Q: The target is N-acetylglutamate synthase from Actinomycetes, possibly one domain of it: MARSLDGLVLVPVADQAPGQVGTRTRFTYHEKDGEIWAGYAGGDVVRGHLVGTREGDRLDFRYVQLKRDGTTSSGHCVSTVVELPDGRVRLEESWEWESQPGSGTSVVEQVTEHDS

The starting nanobody is: EVQLVESGGGLVQPGGSLTLSCAASGFSVSNNGMAWYRQAPGKKRELVAGIGVLGRLYYDDSVKGRFTISRDNAKNSVYLQMNSLRAEDTAVYYCARFGQSRFGDDYIVWGQGTLVTVSS

Co-folded model of the target and the binder:
């Protein structure tokens, strides 16, 4: 049984710019009865939301976001929930835009105190 | 090292068919968004077809119903089946890999290109 995501704050691990910790996109996840949702913001994202389902360690969700330039975009993501040795949660994501061309992978992990 | 090698281009008559192939190395096509672009003489390179990590397909309106993009994970390859070819399809065709992050920038990886000429 994978750990619940409810109340967890996650950030992208690929964002390594020193001194930009406060500008990284931050996700606050929630989970109840196989339902997941999150709000997120940071970096170029003014406001983002996702909603979907969890089955085991697999998340399947849609997301929509507003960027600083006023544009919106939406997409589909399937994520695998991984519990790290230190007890933090990692999400390994496969995503694709639905509003425009583009697709790839990403990794977000539960924040540490140094990330805050 | 990341590489994309296209093949299958050539001379074909209008109404004919070609299959382009793209062999990838240094990464897995199953984990990346992949695409075909084309560049006609004197024109900008344009997106023709794409296939997402989760299988979502994109086609430019000018090729819908005539071109099909596909992926073979076992061969780590991407294909473009081109049917009902027209003179305006004449271009150098490039295989491409999309960027890796929806939250940061990555650059497109390009192949060397393969020439398709549609002429009588």
């Amino acid at each position: 049984m994978a750990r619940s995501l409810d109340g967890l704050v996650l950030v992208p691990v690929a964002d390594q710019a020193p001194g930009q910790v406060g500008t990284r996109t931050r996700f606050t996840y929630h989970e109840k009865d196989g339902e997941i949702w999150a709000g997120y913001a940071g970096g170029d994202v003014v406001r983002g939301h996702l909603v979907g389902t969890r089955e085991g360690d697999r998340l399947d969700f849609r997301y929509v976001q507003l960027k600083r330039d006023g544009t919106t975009s939406s997409g589909h993501c399937v994520s695998t929930v991984v519990e790290l040795p230190d007890g933090r949660v990692r999400l390994e994501e496969s995503w694709e835009w639905e509003s425009q061309p583009g697709s790839g992978t990403s990794v977000v992990e539960q924040v540490t105190e140094h990330d805050s | 090292e990341v590489q994309l090698v296209e093949s299958g281009g050539g001379l074909v008559q209008p109404g004919g068919s070609l299959t382009l192939s793209c062999a990838a190395s240094g990464f897995s096509v199953s984990n990346n968004g992949m695409a075909w672009y084309r560049q006609a003489p004197g024109k900008k390179r344009e997106l023709v077809a794409g296939i997402g990590v989760l299988g979502r397909l994109y086609y430019d309106d000018s090729v819908k119903g005539r071109f099909t993009i596909s992926r073979d994970n076992a061969k780590n390859s991407v294909y473009l089946q081109m049917n009902s070819l027209r003179a305006e399809d004449t271009a150098v065709y490039y295989c491409a890999r999309f960027g890796q992050s929806r939250f940061g920038d990555d650059y497109i990886v390009w192949g060397q290109g393969t020439l398709v000429t549609v002429s009588s």

A: Every structure and binding outcome here is computed, not measured.

Q: Mutations are in the binder, and numbering is sequential along each chain. Leu54 lies against target His76, Cys77, Val78, Ser94 and Glu96, and binder Phe103 against target Pro12, Thr25 and Phe27. Predict the consequence of p.Leu54Val + p.Phe103Pro for target engagement.

A: Probably much weaker engagement, with no reliable pose. Shrinking both hydrophobic side chains may leave both patches poorly covered, though the effects cannot be separated. The starting design stays.

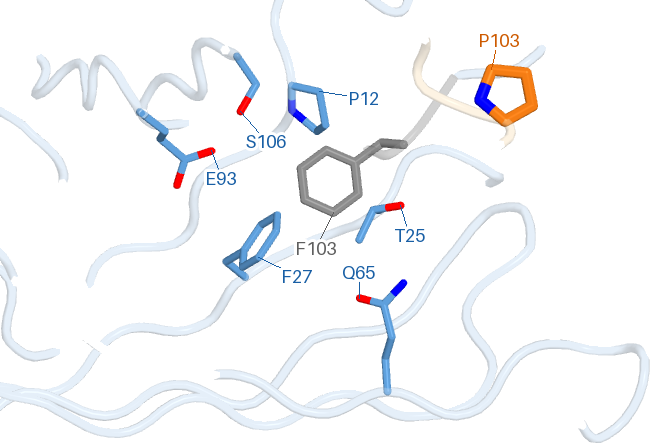
Binder p.Phe103Pro overlaid on the earlier pose near target Pro12, Thr25 and Phe27, with the old side chain gray, the new one orange and target residues blue. These views use one predicted model apiece and draw its polar contacts as dashes; the text goes by what most predictions agree on, which may be fewer bonds.

Q: Binder Phe98 rests on target Pro101 and Gly102. How's binding affected by p.Phe98Tyr?

A: It isn't, really, in the prediction. Tyrosine touches the same loop residues, so its hydroxyl seems to add little. Binder Asp105 also comes near the similarly charged target Asp44. The mutation is not kept.

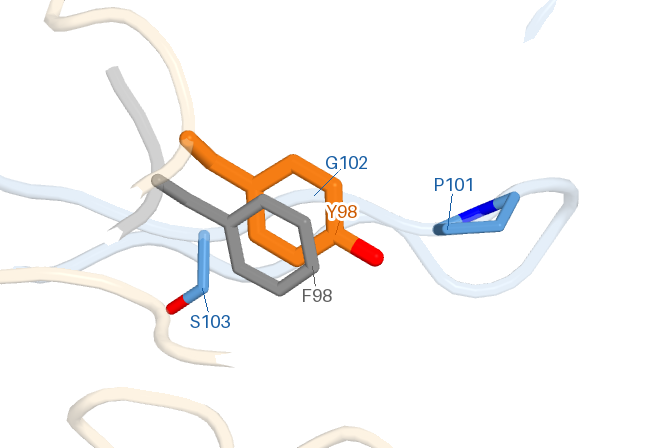
Binder p.Phe98Tyr beside target Pro101, Gly102 and Ser103.

Q: Is p.Phe98Pro + p.Phe103Met, replacing the rings against target Pro101 and Phe27 respectively, a downgrade from the best design so far?

A: Yes, a large predicted downgrade, and no dependable complex emerges. Proline may distort the base of the binder's CDR3 loop, or methionine may be a poor substitute for a flat ring.

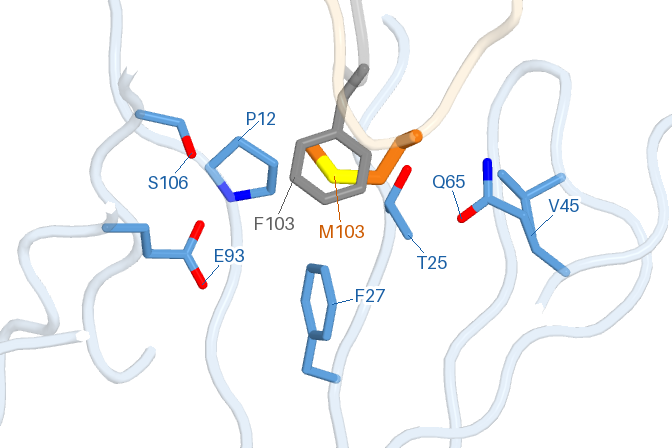
Binder p.Phe103Met near target Pro12, Thr25 and Phe27.

Q: Binder Gly99 grazes target Trp95, Ser103 and Gly104, while binder Arg102 lies against target Tyr63, Trp95 and Trp97. Predict the consequence of p.Gly99Ser + p.Arg102Tyr.

A: Probably no change in engagement, so neither is kept. Ser99 only brushes target Ser103. Tyr102 retains the aromatic neighbors and adds target Phe27 and Tyr40, and the binder's backbone gains hydrogen bonds to target Gln65, Lys67 and Trp95. These contacts don't explain the lack of improvement.

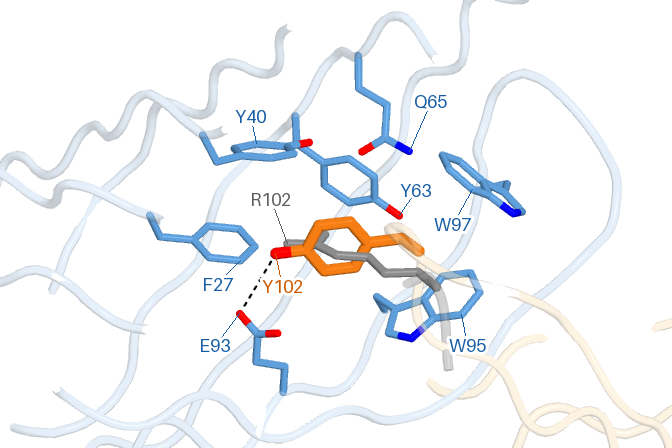
Binder p.Arg102Tyr among target Phe27, Tyr40, Tyr63, Trp95 and Trp97.

Q: Binder Arg56 touches and hydrogen-bonds with target Glu96 and Glu98, while binder Ile108 has no lasting target contact. How's binding affected by p.Arg56Gly + p.Ile108Asp?

A: Very negatively, in the prediction, and the binder's placement becomes uncertain. Glycine removes a positive side chain from an acidic patch, a plausible cost, though the new aspartate may contribute.

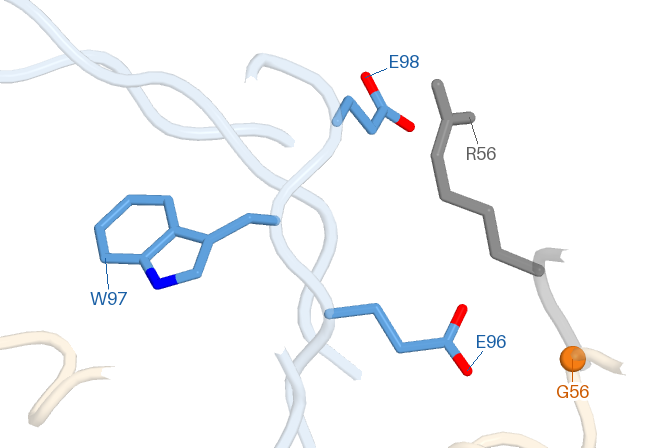
Binder p.Arg56Gly beside target Glu96, Trp97 and Glu98.

Q: Should p.Phe98Thr + p.Phe103Gln, putting polar groups where rings meet target Pro101 and Phe27, be considered a downgrade?

A: Yes, a predicted downgrade. Neither new residue holds a steady contact, and the binder shifts. Its Arg102 leaves target Tyr63, its Leu54 reaches target Trp95, and its Gln100 hydrogen-bonds with target Trp97 and Ser103. Those gains apparently cannot replace the aromatic packing.

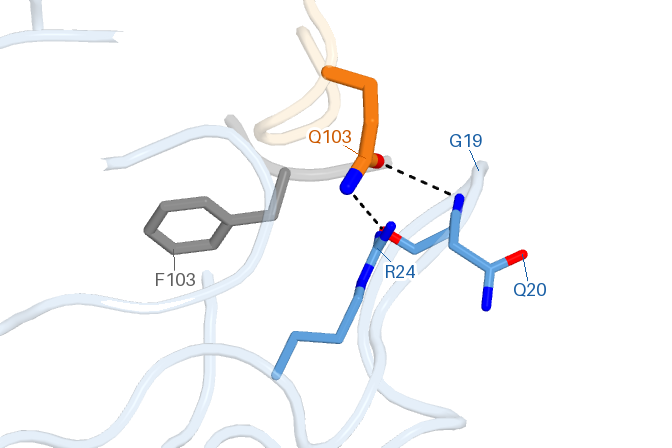
Binder p.Phe103Gln near target Gly19, Gln20 and Arg24, with the old binder overlaid on the new pose.

Q: Binder Gly52 lightly touches target Glu96 and Ser103, and binder Arg56 bonds with target Glu96 and Glu98. Predict the consequence of p.Gly52Leu + p.Arg56Lys.

A: Probably much weaker engagement, without a trustworthy pose. Keeping the positive charge is not enough here. Leucine may crowd the interface, or lysine may fail to reproduce arginine's contacts.

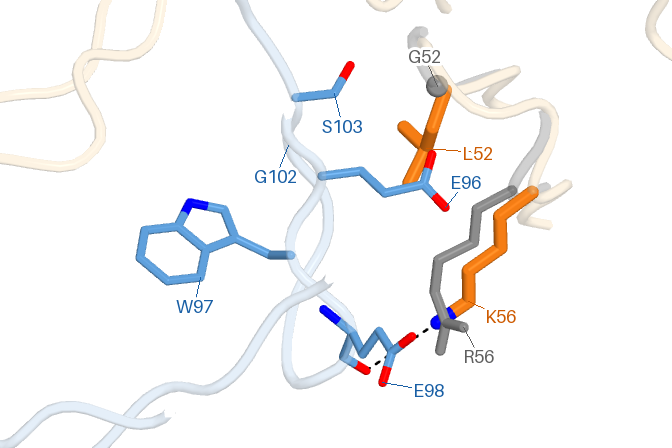
Binder p.Gly52Leu + p.Arg56Lys near target Glu96, Glu98 and Ser103.

Q: Binder Gly33 skims target Ser103 and Gly104, and binder Gly55 skims target Glu96. How's binding affected by p.Gly33Tyr + p.Gly55Lys?

A: Negatively, as modelled. Tyr33 meets target Pro101, Gly102 and Ser103, with a backbone hydrogen bond to the serine, while Lys55 hardly reaches target Glu96. The added contacts don't explain the decline; either glycine may allow a useful backbone shape.

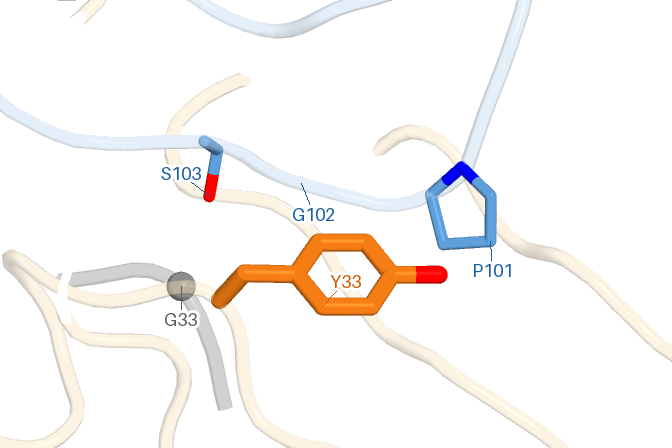
Binder p.Gly33Tyr beside target Pro101, Gly102 and Ser103.

Q: Binder Val53 sits against target Ser94, Ser103 and Gly104, with a backbone hydrogen bond to Ser103. Is p.Val53Leu a downgrade?

A: Yes, a large predicted downgrade, leaving no convincing pose. Both residues are hydrophobic, so shape is the likely reason: this spot on the target's strands seems to suit compact valine better than longer leucine.

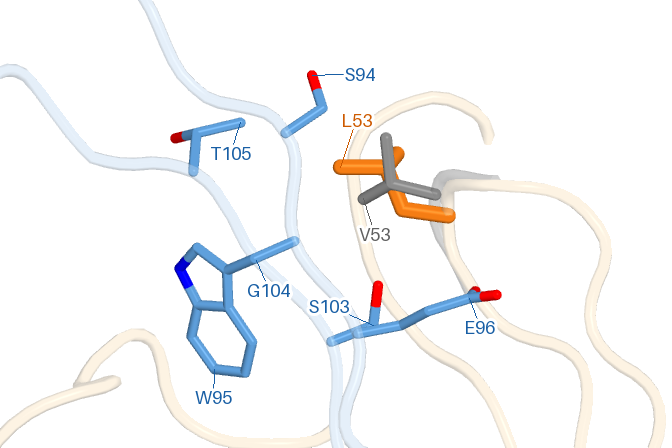
Binder p.Val53Leu near target Ser94, Ser103 and Gly104.

Q: Binder Leu54 covers the patch around target Val78 and makes a backbone hydrogen bond to target Glu96. Binder Phe98 rests on target Pro101 and Gly102. Predict the consequence of p.Leu54Pro + p.Phe98Glu.

A: Probably much weaker engagement, with no settled arrangement. Proline cannot donate a backbone hydrogen bond, and glutamate puts charge against a nonpolar surface. Either could be responsible.

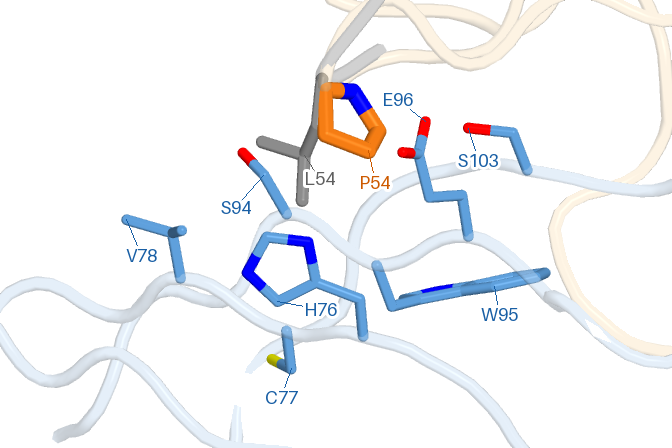
Binder p.Leu54Pro overlaid on the earlier pose near target His76, Val78 and Glu96.

Q: Binder Arg56 meets target Glu96 and Glu98, and binder Phe103 meets target Pro12, Thr25 and Phe27. How's binding affected by p.Arg56Phe + p.Phe103Thr?

A: Very negatively, by prediction, and no contacts can be assigned with confidence. The pair presumably sacrifices both charge complementarity and hydrophobic packing. The starting sequence remains the best design so far.

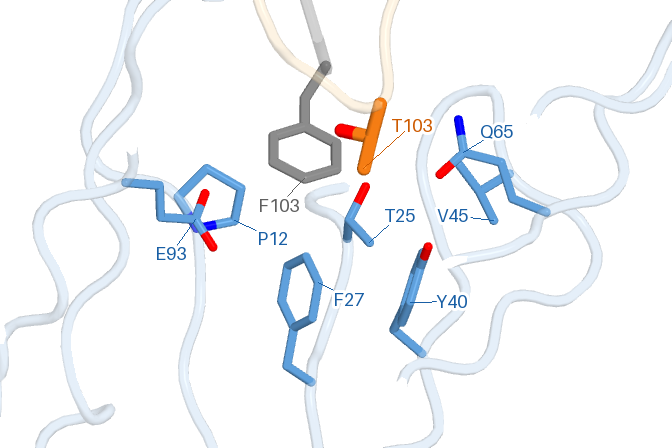
Binder p.Phe103Thr near target Pro12, Thr25 and Phe27.

Q: Binder Tyr58 leans on target Pro101, while binder Asp106 has no steady target partner. Is p.Tyr58Arg + p.Asp106Glu a downgrade?

A: No, a predicted upgrade, and both mutations carry forward. Arg58 lies against target Gln100 and hydrogen-bonds to the backbone of target Glu98 and Gln100. Glu106 hydrogen-bonds to target Trp97, although binder Asp105 again approaches target Asp44. Arginine suits exposed backbone carbonyls, and glutamate reaches farther than aspartate, so either or both may help.

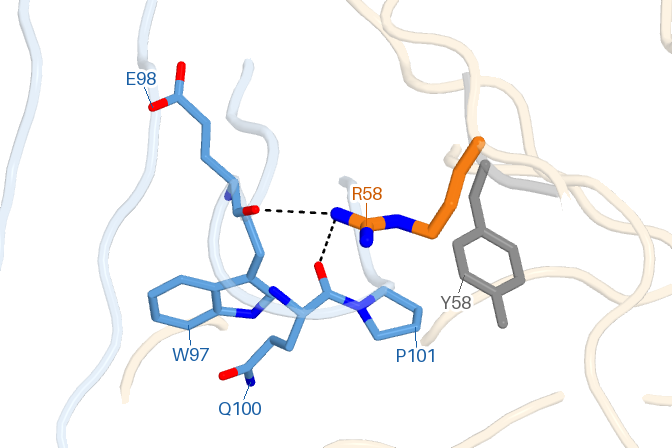
Binder p.Tyr58Arg beside target Glu98, Gln100 and Pro101.

Q: Binder Gly33 now shares a backbone hydrogen bond with target Ser103, and binder Phe103 still covers target Pro12, Thr25 and Phe27. Predict the consequence of p.Gly33Asn + p.Phe103Trp.

A: Probably much weaker engagement, and the binder cannot be placed reliably. Both mutations add bulk, and either might disturb a close fit.

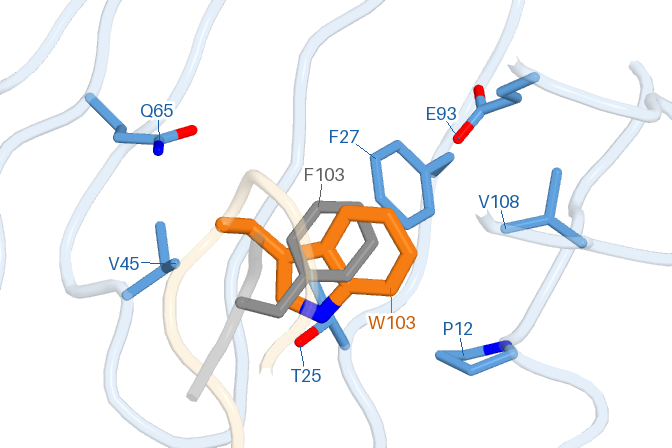
Binder p.Phe103Trp near target Pro12, Thr25, Phe27 and Val108.

Q: How's binding affected by p.Gly33Asn alone, at that backbone contact with target Ser103?

A: Very negatively, in the prediction, again without a credible pose. Asparagine is enough to cause the drop, leaving tryptophan's effect unknown. The earlier variant with a larger tyrosine here kept a pose, so glycine's backbone freedom may matter more than size alone.

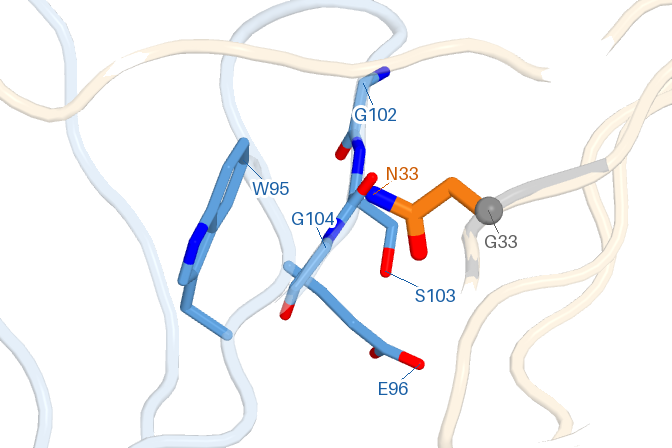
Binder p.Gly33Asn overlaid on the earlier pose near target Gly102, Ser103 and Gly104.

Q: Binder Asn31 grazes target Gly104 and Thr105. Binder Arg102 touches target Tyr63, Trp95 and Trp97, now with a salt bridge to target Glu93 and a backbone hydrogen bond to target Gln65. Is p.Asn31Lys + p.Arg102Tyr a downgrade?

A: No, a predicted upgrade, and both are kept. Lys31 bonds through its backbone to target Thr105. Tyr102 keeps the packing and backbone bond, adds target Phe27 and Tyr40, and trades the salt bridge for a hydrogen bond. Binder Gly104 gains a backbone bond to target Lys67, while binder Glu106 loses its bond to target Trp97. Tyrosine plausibly suits this aromatic cluster, but it gave no gain alongside p.Gly99Ser, so it cannot take sole credit.

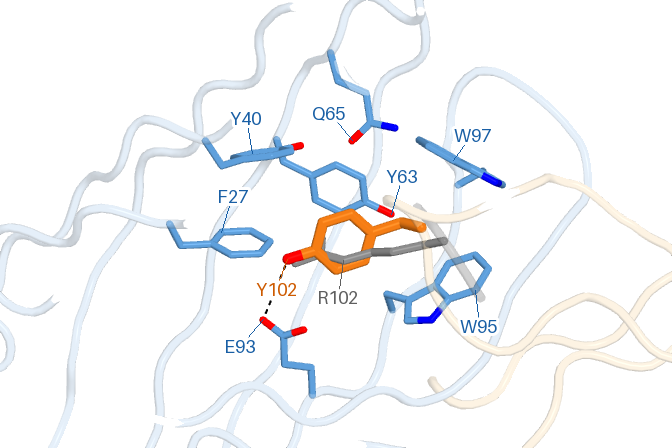
Binder p.Arg102Tyr among target Phe27, Tyr40, Tyr63, Glu93, Trp95 and Trp97.

Q: Binder Phe103 now touches target Pro12, Thr25, Phe27, Ser106 and Val108. Predict the consequence of p.Phe103Leu.

A: Probably no change in engagement. Leucine meets target Thr25, Phe27, Tyr40 and Val45, while binder Tyr102 loses target Phe27 and Tyr40. Another hydrophobic side chain can apparently serve here by redistributing the packing. Phenylalanine stays.

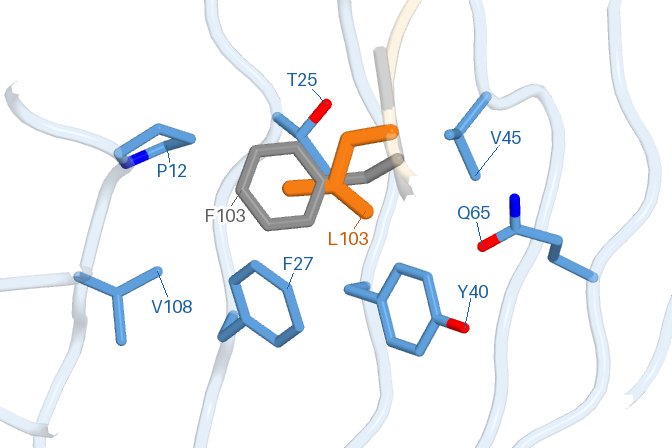
Binder p.Phe103Leu near target Thr25, Phe27, Tyr40 and Val45.

Q: Binder Gln100 touches target Asp15 and makes a backbone hydrogen bond to target Trp95. How's binding affected by p.Gln100Gly?

A: Positively, as computed, making this the best design so far. The backbone bond survives, binder Val53 and Glu106 settle against target Trp95, and binder Leu54 regains target Cys77. Binder Lys31 and Gly33 lose their backbone bonds to the target. Glycine may let the loop seat more comfortably, outweighing those losses.

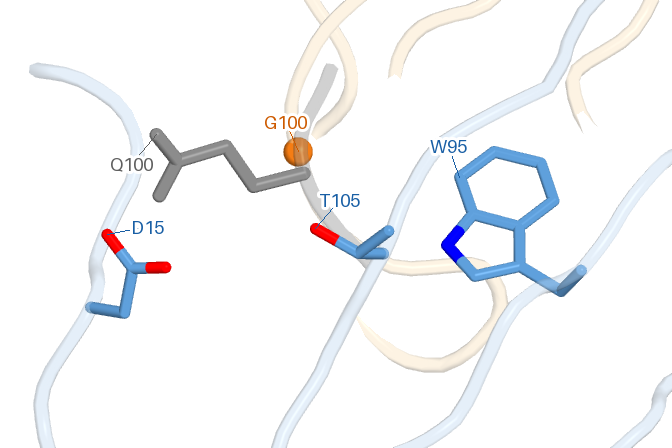
Binder p.Gln100Gly near target Asp15, Trp95 and Thr105.

Q: Binder Lys31 now only brushes target Thr105. Should p.Lys31Ala be considered a downgrade?

A: No, essentially a lateral move in the prediction. Alanine grazes target Gly104 and Thr105, and binder Val53 loses contact with target Trp95. The lysine side chain seems to contribute little here, but it stays.

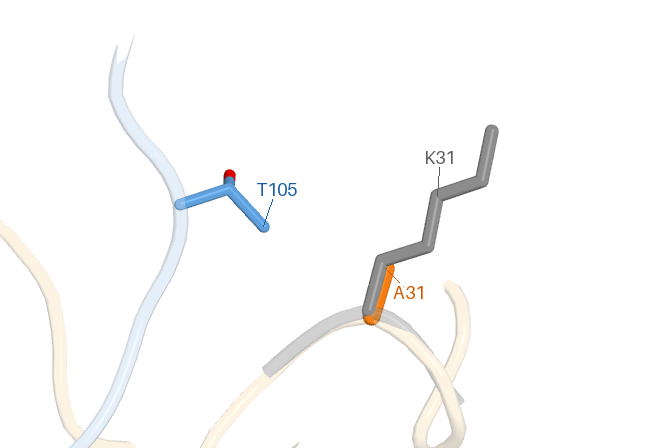
Binder p.Lys31Ala beside target Thr105.

Q: Which design comes out best overall?

A: The one carrying p.Asn31Lys + p.Tyr58Arg + p.Gln100Gly + p.Arg102Tyr + p.Asp106Glu. It is predicted to bind far better than the start, with a confidently modelled interface.

Its sequence is: EVQLVESGGGLVQPGGSLTLSCAASGFSVSKNGMAWYRQAPGKKRELVAGIGVLGRLRYDDSVKGRFTISRDNAKNSVYLQMNSLRAEDTAVYYCARFGGSYFGDEYIVWGQGTLVTVSS

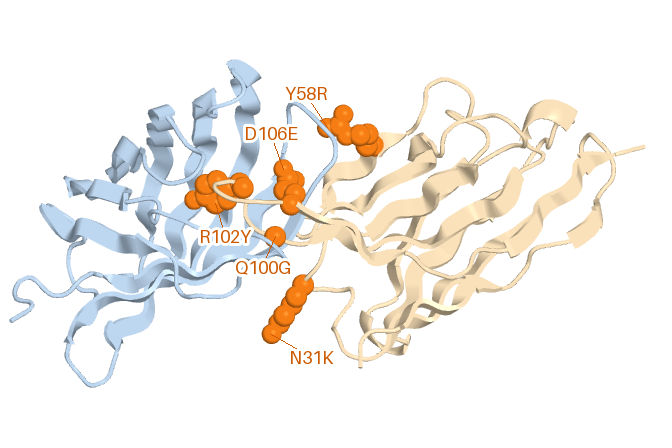
The final complex, with the target pale blue, the binder pale orange and side chains that differ from the start as orange spheres.

Q: What does this target want from a binder?

A: The predictions favor two hydrophobic contact areas supported by hydrogen bonds. In the binder's CDR2, compact Val53 sits on target Ser94 and Trp95, and Leu54 covers target His76 to Val78. Binder Arg56 complements target Glu96 and Glu98, while binder Arg58 bonds to the neighboring loop's backbone.

In CDR3, they favor tyrosine at 102 within the target's aromatic cluster, phenylalanine or leucine at 103 against target Phe27, and phenylalanine or tyrosine at 98. Glycine at 100 helps on its own, and glutamate at 106 reaches target Trp97. Support for the choices at binder positions 58, 102 and 106 comes only from paired mutations.

The predictions argue most directly against leucine at binder position 53 and asparagine at 33. Less certainly, since these changes came in pairs, they disfavor replacing binder Gly52, Gly55 or Arg56, putting proline at 54, 98 or 103, and exchanging the rings at 98 and 103 for nonaromatic polar side chains.